# Which nanobody mutations suit the Glu110 edge of a bacterial receiver domain?

The target was a response regulator receiver protein from *Arcanobacterium haemolyticum*, possibly just one domain of a longer chain. Receiver domains act as switches in bacterial signalling, typically by accepting a phosphate from a partner kinase.

Target sequence: MDTTKKILVYSDNSDVRESVKRAVGRKVGHTSTPIEWVEGATPDGTILKIREAEEACEPFDLLILDAETPKLGGIGLGKMVRDEINEEIPYIVLIARPQDEWLARVARPEAILNYPTDLPQLTTSVESLIG

The binder was a nanobody of 116 residues, numbered here sequentially along the chain rather than by an antibody scheme.

Starting nanobody: EVQLVESGGGLVQAGGSLGLSCSASGLILGRGSTGWYRQAPGKQREFVARILLLGQTDYADTVKGRFTISRDNAKNTVYLQMNSLKPEDTAVYYCSSRGGLPGVYWGQGTLVTVSS

This is the structural model for those sequences.
């Protein structure tokens, strides 16, 4: 049996983090694979958690990144993780406005979803990427 | 074993068209993003086009409007249709994909030569 999948949800807004966790749930889609959720509320705290997971040789399996996070949004965080920490970690970017999709593509995410409109799609995207 | 195989490269005159294919085995292209990159002799590999999990596409400015990326999940294949080709499009073209697996996988490349 494969081990638990570790997913980080990054947003300064606790409602966003809770909505993401509720939409995706505690298992990867319709599989029996459990999810270990880790929350990141600030840029520095989130970067530290990702670096610590790398140092422990237990990297995150997926990042879900809210583009609307102040100081360093999910687009910037995704680029930083790819360029400086671990290029192998897939990530999903959540955007608040459809016109921001162009900017989100620069981070080279696996998927771009509108929040909260596309929350139903988030579950199937997670299963596709790591299921 | 994961394998990505590009095909469709060749010699074409400027203004012409070519269609490239990237076929996968051991990896499901529809479970992640797939991209096309190219490398001309003596230059660094550069991004050309990318199709995301949900079908959104992105293109380098130098090819936008001339190239179209698409995915056929039933055939487990990603395509790059290249129109209005220019000599500067000459390069080895590589596909790259995650396909829902850890890591990023690359094909061997297919050569496209555009004569003036």
């Amino acid at each position: 049996m494969d081990t638990t999948k570790k997913i980080l949800v990054y947003s300064d807004n606790s409602d966003v983090r809770e909505s993401v966790k509720r939409a995706v749930g505690r298992k990867v889609g319709h599989t029996s694979t459990p999810i270990e959720w880790v929350e990141g509320a600030t840029p520095d705290g989130t970067i530290l958690k990702i670096r610590e997971a790398e140092e422990a040789c237990e990297p995150f399996d997926l990042l879900i990144l809210d583009a609307e996070t102040p100081k360093l949004g999910g687009i910037g965080l995704g680029k930083m993780v790819r360029d400086e920490i671990n290029e192998e970690i897939p990530y999903i970017v959540l955007i608040a406005r459809p016109q921001d999709e162009w900017l989100a593509r620069v981070a080279r995410p696996e998927a771009i979803l509108n929040y909260p409109t596309d929350l139903p799609q988030l579950t199937t995207s997670v299963e596709s990427l790591i299921g | 074993e994961v394998q990505l195989v590009e095909s469709g490269g060749g010699l074409v005159q400027a203004g012409g068209s070519l269609g490239l294919s990237c076929s996968a085995s051991g990896l499901i292209l529809g479970r992640g993003s797939t991209g096309w990159y190219r490398q001309a002799p003596g230059k660094q590999r550069e991004f050309v086009a990318r199709i995301l999990l949900l079908g959104q596409t992105d293109y380098a400015d130098t090819v936008k409007g001339r190239f179209t990326i698409s995915r056929d999940n039933a055939k487990n294949t990603v395509y790059l249709q290249m129109n209005s080709l220019k000599p500067e499009d000459t390069a080895v073209y590589y596909c790259s994909s995650r396909g829902g697996l850890p890591g990023v996988y690359w094909g061997q490349g297919t050569l496209v030569t555009v004569s003036s």

The site mixed three kinds of surface. Acidic residues (Glu87, Glu88, Glu101, Glu110, Glu127) sat near a basic group (Arg82, Arg105, Arg108), while Ala111, Ile112, Leu113 and Leu129 offered greasy ground between them. Structures and outcomes alike were computed, not measured, so the effects below are likely but unverified.

The starting nanobody was the first incumbent. Its CDR2 leucines, Leu52, Leu53 and Leu54, covered the greasy patch, while Arg50 and Arg98 formed salt bridges with the target's Glu110. Each design below was made from the incumbent of that moment and compared with it.

## G100S

Gly100 is in CDR3, where it made only faint contact with the target's Ser128 and Leu129. This mutation added a small hydroxyl side chain.

As a result of G100S, predicted affinity decreased, and the incumbent stayed. Ser100 held no steady contact with the target, and the binder's Leu54 lost its packing on Gln121. These are small changes, and they don't fully explain the drop.

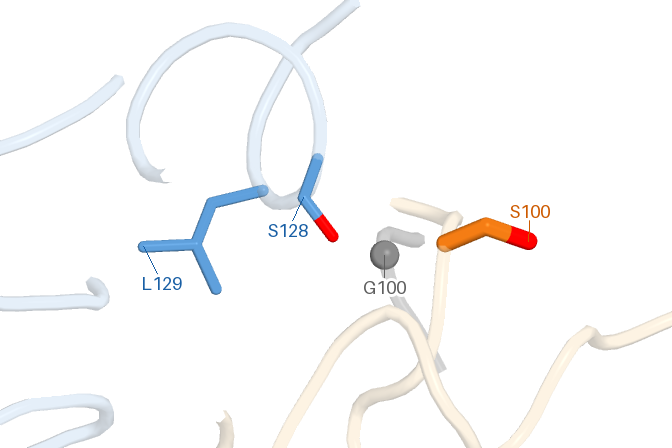
Close-up of G100S, with the old side chain gray, the new one orange, and the target's Ser128 and Leu129 blue. Only one of the repeated predictions is pictured each time, with dashes for its possible hydrogen bonds; the text follows the consensus of the predictions, so the two can differ.

## R31K and L52Y

Arg31, in CDR1, used its backbone to hydrogen-bond Ser128, and its side chain reached the backbone of Ser128 and Gly131. Leu52, in CDR2, packed on Ile112. This design changed both, keeping the positive charge at 31 and putting a larger, partly polar ring at 52.

Following R31K and L52Y, the target was predicted to be bound far worse than by the incumbent, which was kept. The model couldn't place the pair reliably, so no new contacts can be read. Tyrosine's bulk may have suited the Ile112 contact poorly, but the two mutations weren't separated.

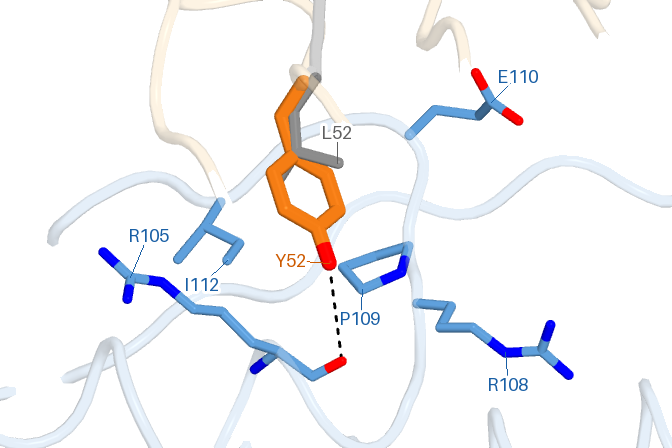
Close-up of L52Y, with the target's Arg105, Arg108, Pro109, Glu110 and Ile112.

## G30P and R98N

Gly30, in CDR1, just grazed Ser128. Arg98, in CDR3, did much more: it formed a salt bridge with Glu110, packed on Pro90 and hydrogen-bonded the backbone of Glu88. The design put a rigid proline at 30 and a short, neutral asparagine at 98.

Engineered into the incumbent, the G30P and R98N pair was predicted to loosen binding severely, so neither was carried forward. The resulting pose was too uncertain to interpret. Asparagine can't replace arginine's charge opposite Glu110, which may be part of the reason, though proline could also have contributed.

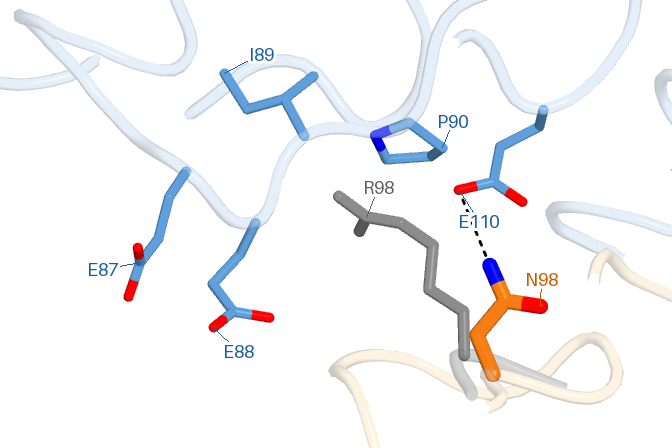
Close-up of R98N, with the target's Glu87, Glu88, Ile89, Pro90 and Glu110.

## T57S

Thr57 sits in CDR2 and made only marginal contact with Arg105. The mutation removed one methyl group and kept the hydroxyl.

Checked in silico, T57S looked like a wash, and the incumbent stayed. Ser57 had the same marginal contact with Arg105. So small a change at the rim probably had little to disturb.

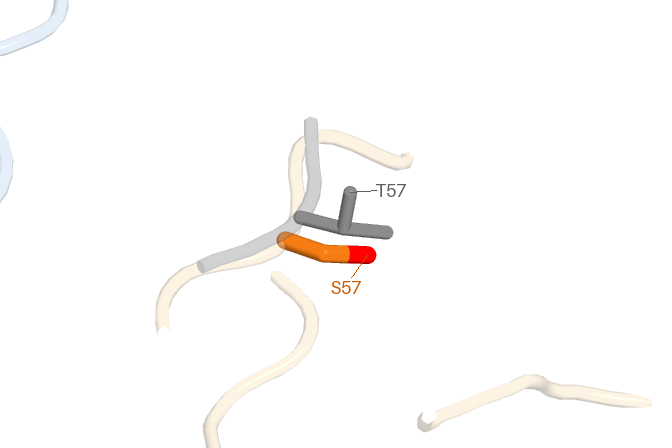
Close-up of T57S, where no target residue is close enough to be drawn.

## L52F

This design changed Leu52 alone, swapping the side chain that packed on Ile112 for a larger aromatic one.

Against the incumbent, L52F was predicted to leave a poorer binder, and it was dropped. Phe52 packed on Arg105, Arg108 and Pro109 instead of Ile112. Around it, Arg31 lost its backbone hydrogen bond to Ser128, and Arg50 lost its bonds to the backbone of Arg108 and Pro109, leaving its positive charge close to that of Arg108. The larger ring probably displaced its neighbours.

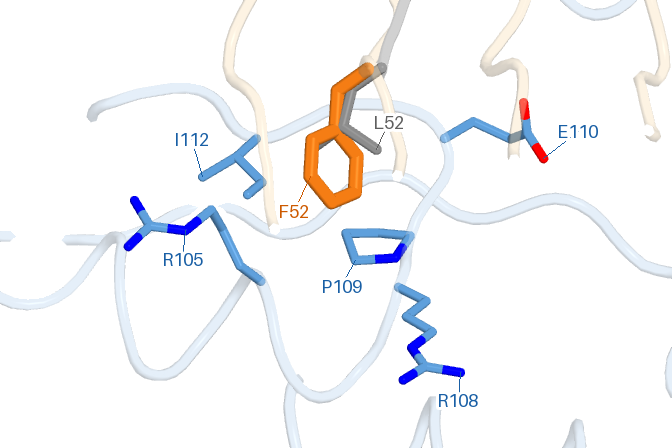
Close-up of L52F, with the target's Arg105, Arg108, Pro109, Glu110 and Ile112.

## R31Y

Here Arg31 was changed alone, putting at risk its side-chain hydrogen bonds to the backbone of Ser128 and Gly131, as well as its own backbone bond to Ser128.

The R31Y variant: no gain, no loss by prediction, so the incumbent stayed. Tyr31 gave up those hydrogen bonds but packed on Ser128, while Leu54 lost its contact with Gln121. The aromatic packing may have made up for the missing polar contacts.

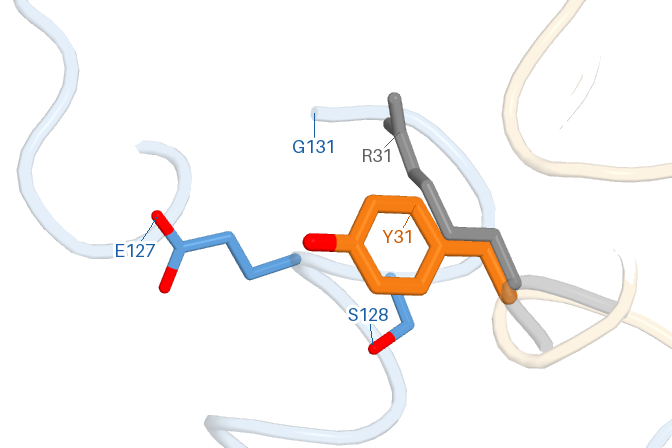
Close-up of R31Y, with the target's Glu127, Ser128 and Gly131.

## R50L and Q56K

Both residues are in CDR2. Arg50 packed on Arg108, hydrogen-bonded the backbone of Arg108 and Pro109, and formed a salt bridge with Glu110. Gln56 packed on Glu101 and hydrogen-bonded the backbone of Ile112. The design removed a positive charge at 50 and added one at 56.

As a result of R50L and Q56K, predicted affinity held about level, and neither mutation was adopted. Leu50 kept only the packing on Arg108. Lys56 kept both of glutamine's contacts and added a salt bridge with Glu101. A charge pair gained at one end may have offset the one lost at the other, but only the combination was tested.

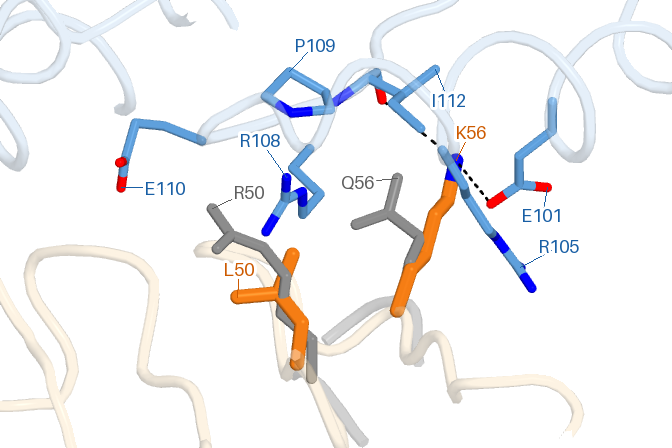
Close-up of Q56K and R50L, with the target's Glu101, Arg105, Arg108, Pro109, Glu110 and Ile112.

## R31W and Q56R

This design returned to Arg31, with its bonds to Ser128 and Gly131, and to Gln56, with its contacts to Glu101 and Ile112. It placed a large indole at 31 and a positive charge at 56.

Following R31W and Q56R, the target was predicted to be bound far worse than by the incumbent, which remained in place. No trustworthy arrangement emerged for either residue. Tryptophan's size is a possible cause, since the smaller aromatic tyrosine had been tolerated at 31, but the pair leaves the blame open.

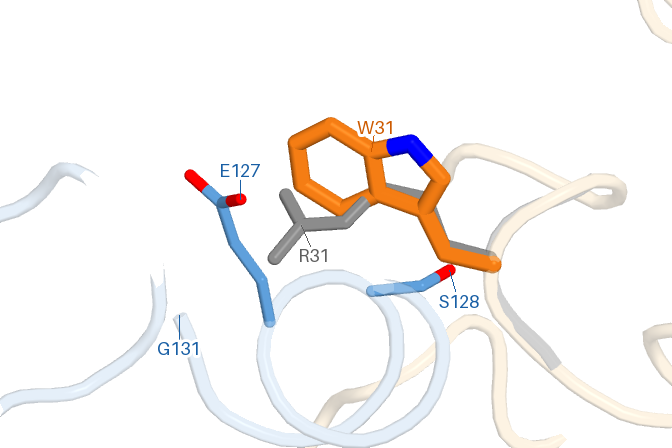
Close-up of R31W, laid onto the earlier design's pose, with the target's Glu127, Ser128 and Gly131.

## L52R

Leu52 was again changed alone, this time replacing its greasy contact with Ile112 by a long, positively charged side chain.

Engineered into the incumbent, L52R was predicted to loosen binding drastically, and it was rejected. Its contacts couldn't be assigned with any confidence. A charged group is a poor substitute for leucine against Ile112, and the target's own Arg105 and Arg108 are nearby.

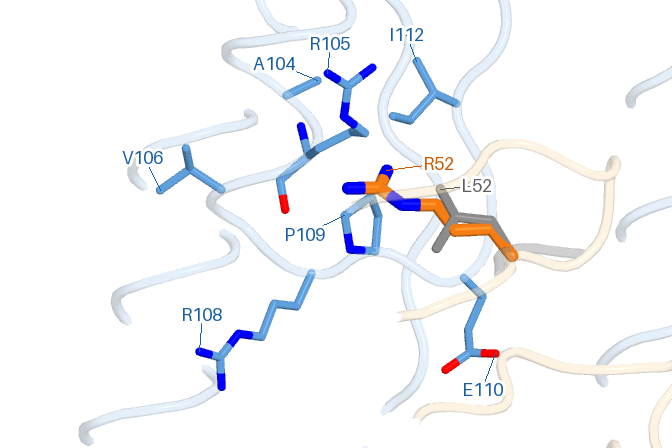
Close-up of L52R, laid onto the earlier design's pose, with the target's Ala104, Arg105, Val106, Arg108, Pro109, Glu110 and Ile112.

## L54A

Leu54 packed on Ala111, Leu113 and Gln121. The mutation cut its side chain back to a single methyl group.

Checked in silico, L54A looked like a severe downgrade, so leucine stayed. Ala54 made no lasting contact with the target. The likely reason is simple: alanine is too short to fill the space leucine had occupied.

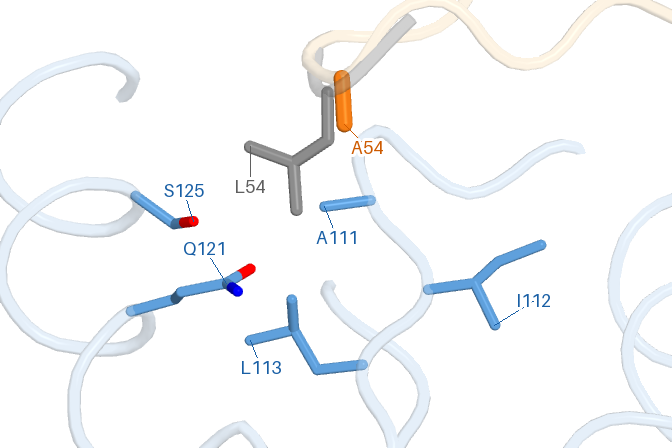
Close-up of L54A, with the target's Ala111, Ile112, Leu113, Gln121 and Ser125.

## L53W

Leu53 packed on Ala111, Ser125, Ser128 and Leu129, and its backbone paired with that of Glu110. This mutation kept the greasy character but made the side chain much larger.

Against the incumbent, L53W was predicted to leave a far poorer binder, and it wasn't kept. The modelled placement was unreliable, so its contacts say little. Since tryptophan is also hydrophobic, excess size is the likelier problem.

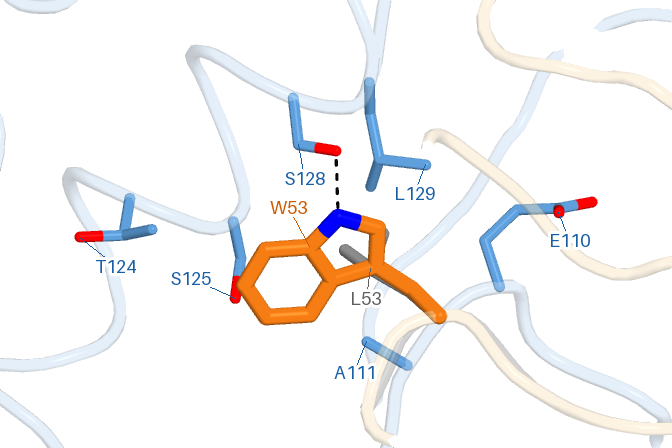
Close-up of L53W, with the target's Glu110, Ala111, Thr124, Ser125, Ser128 and Leu129.

## L53S and L54D

This design changed two neighbouring leucines at once: Leu53, packed on Ala111, Ser125, Ser128 and Leu129, and Leu54, packed on Ala111, Leu113 and Gln121. One became small and polar, the other negatively charged.

The L53S and L54D variant: a drop, predicted to bind the target far worse. The incumbent was unchanged, and the model gave no dependable view of the new contacts. Polar and charged groups suit a greasy patch badly, though the share of each mutation is unknown.

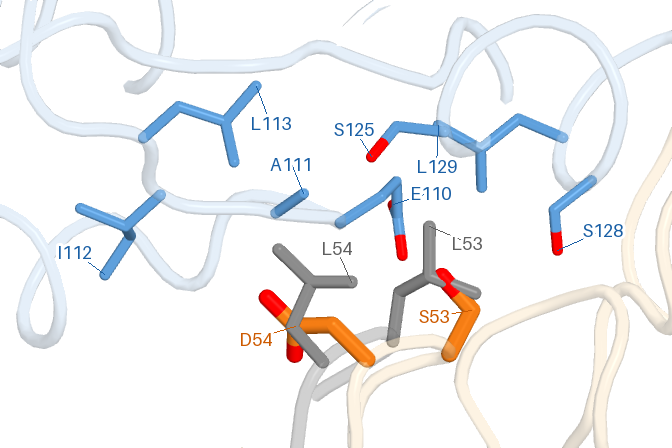
Close-up of L53S and L54D, with the target's Glu110, Ala111, Ile112, Leu113, Ser125, Ser128 and Leu129.

## G30S

Gly30, at the fringe of CDR1, had only a glancing contact with Ser128. Here it gained a small hydroxyl side chain, with nothing else altered.

As a result of G30S, predicted affinity stayed about the same, and glycine was retained. Ser30 made no steady contact with the target. The position probably lies too far out for a small side chain to matter.

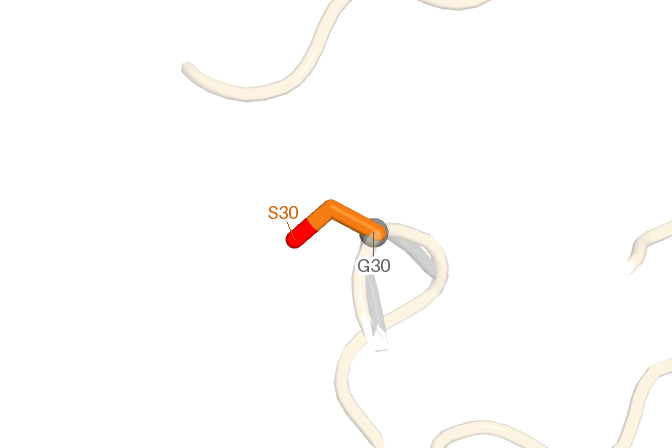
Close-up of G30S, where no target residue is close enough to be drawn.

## S33T

Ser33, in CDR1, hydrogen-bonded Glu110 through both its backbone and its side chain. Threonine keeps the hydroxyl and adds a methyl group.

Following S33T, the target was predicted to be bound worse than by the incumbent, and serine stayed. Thr33 kept both hydrogen bonds, so the losses were elsewhere: Arg31's backbone bond to Ser128, and Arg50's bond to the backbone of Pro109 and salt bridge with Glu110. The extra methyl may have crowded this spot.

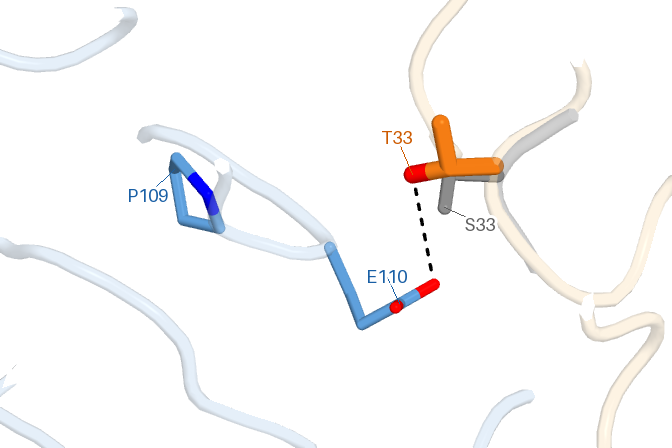
Close-up of S33T, with the target's Pro109 and Glu110.

## D58I

Asp58, near the end of CDR2, packed on Arg105. The mutation exchanged its negative charge for a branched, greasy side chain.

Engineered into the incumbent, D58I was predicted to tighten binding, and it became the new incumbent. Ile58 packed on both Arg105 and Arg108. Arg50 lost its hydrogen bonds to the backbone of Arg108 and Pro109 and its salt bridge with Glu110, yet the prediction still improved. Broader packing against the two arginine side chains may have outweighed those losses.

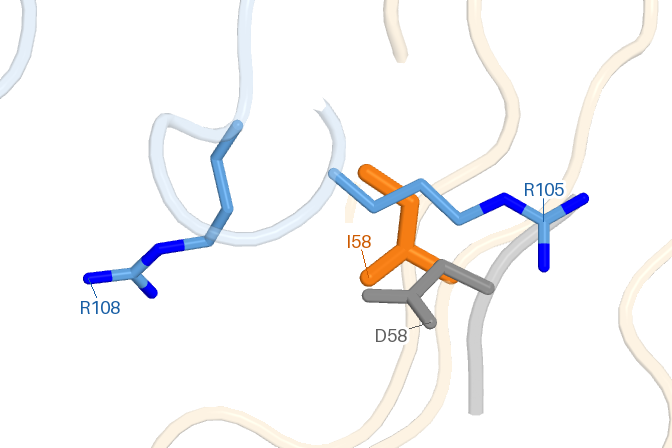
Close-up of D58I, with the target's Arg105 and Arg108.

## R31L and I58D

Made from the D58I design, this one replaced Arg31, which bonded Ser128 and Gly131, with leucine. It also returned position 58 to its original aspartate, giving up an isoleucine that packed on Arg105 and Arg108.

Checked in silico, R31L with I58D looked like a downgrade, so Arg31 and Ile58 stayed. Leu31 packed on Ser128, Asp58 touched only Arg105, and Arg50 regained a hydrogen bond to the backbone of Pro109. Losing the packing on Arg108 probably hurt, but the effect of R31L can't be separated out.

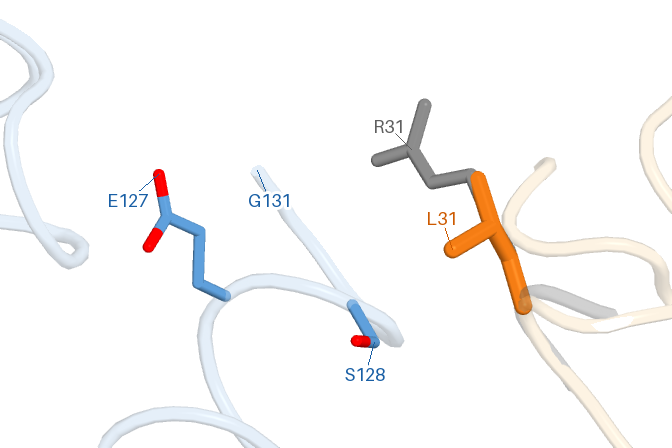
Close-up of R31L, with the target's Glu127, Ser128 and Gly131.

## S33I

In the incumbent, Ser33 hydrogen-bonded Glu110 through backbone and side chain and also packed on it. Isoleucine is larger and has no hydroxyl.

Against the incumbent, S33I was predicted to leave a much poorer binder, and it was discarded. The computed pose was too doubtful to show what replaced the old contacts. A greasy side chain can't hydrogen-bond the acidic Glu110, which is a plausible cause.

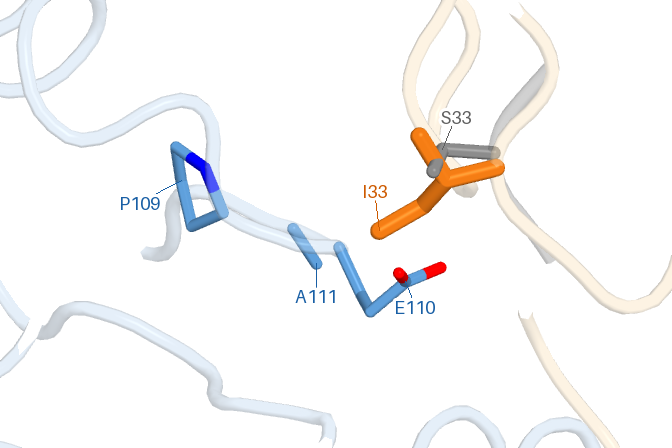
Close-up of S33I, laid onto the earlier design's pose, with the target's Pro109, Glu110 and Ala111.

## I58V and G100Y

Ile58 packed on Arg105 and Arg108, while Gly100 barely met Ser128 and Leu129. The design trimmed the first to valine and gave the second a large aromatic side chain.

The I58V and G100Y variant: a keeper, predicted to bind the target better, with both mutations carried forward. Val58 still packed on both arginines. Tyr100 gained a backbone-to-backbone hydrogen bond with Leu129, Arg31 packed on Ser128, and Leu54 packed on Ala111. On the other side of the ledger, Ser33 lost its backbone bond to Glu110, Arg98 lost its bond to the backbone of Glu88, and Arg98 came close to the like-charged Arg82. The new CDR3 contact may have helped, but the two mutations weren't tested apart.

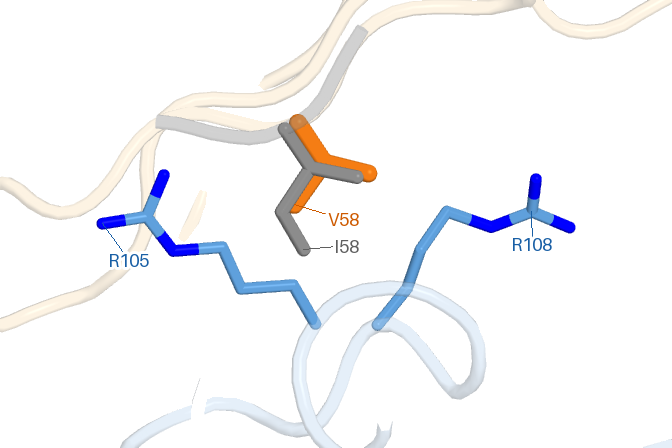
Close-up of I58V, with the target's Arg105 and Arg108.

## The final design

The last incumbent was the best overall, and was predicted to bind far better than the starting nanobody. It differed at two positions, with valine at 58 and tyrosine at 100.

Final sequence: EVQLVESGGGLVQAGGSLGLSCSASGLILGRGSTGWYRQAPGKQREFVARILLLGQTVYADTVKGRFTISRDNAKNTVYLQMNSLKPEDTAVYYCSSRGYLPGVYWGQGTLVTVSS

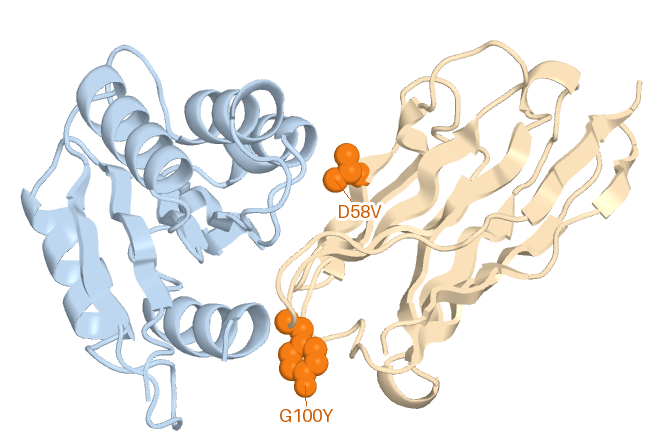
The whole final complex, with the target pale blue, the binder pale orange, and the side chains that differ from the start shown as orange spheres.

## What this target wants from a binder

The predictions favor a greasy CDR2 centre. Leucine did best at 52, 53 and 54, facing Ile112, Ala111, Leu113 and Leu129. Size mattered as well as character: phenylalanine at 52, tryptophan at 53 and alanine at 54 all lost ground. Arginine at 52 failed badly, and so did the joint polar and acidic change at 53 and 54.

Next to that patch, position 33 favors a small hydroxyl side chain facing Glu110. Serine beat both threonine and isoleucine, so keeping the hydroxyl wasn't enough by itself.

At 58, a branched, greasy residue over Arg105 and Arg108 is favored over aspartate. Isoleucine earned that on its own, while valine was tested only alongside G100Y. At 100, serine was worse than glycine, and tyrosine appeared only in that same successful pair, so it is promising rather than proven.

Arginine at 98 is a sensible choice opposite Glu110, though its only replacement was tested together with a proline at 30. Position 31 looks more forgiving, since tyrosine matched arginine there; lysine, tryptophan and leucine appeared only in losing pairs. Arg50's polar contacts seem dispensable, because D58I improved the prediction without them. Lysine at 56 can pair with Glu101, but was tried only with R50L. Small changes at 30 and 57 made little difference.

Overall, the predictions favor preserving the leucine trio and Ser33, and packing greasy side chains over the two arginines. They advise against oversized or charged groups in the middle of CDR2.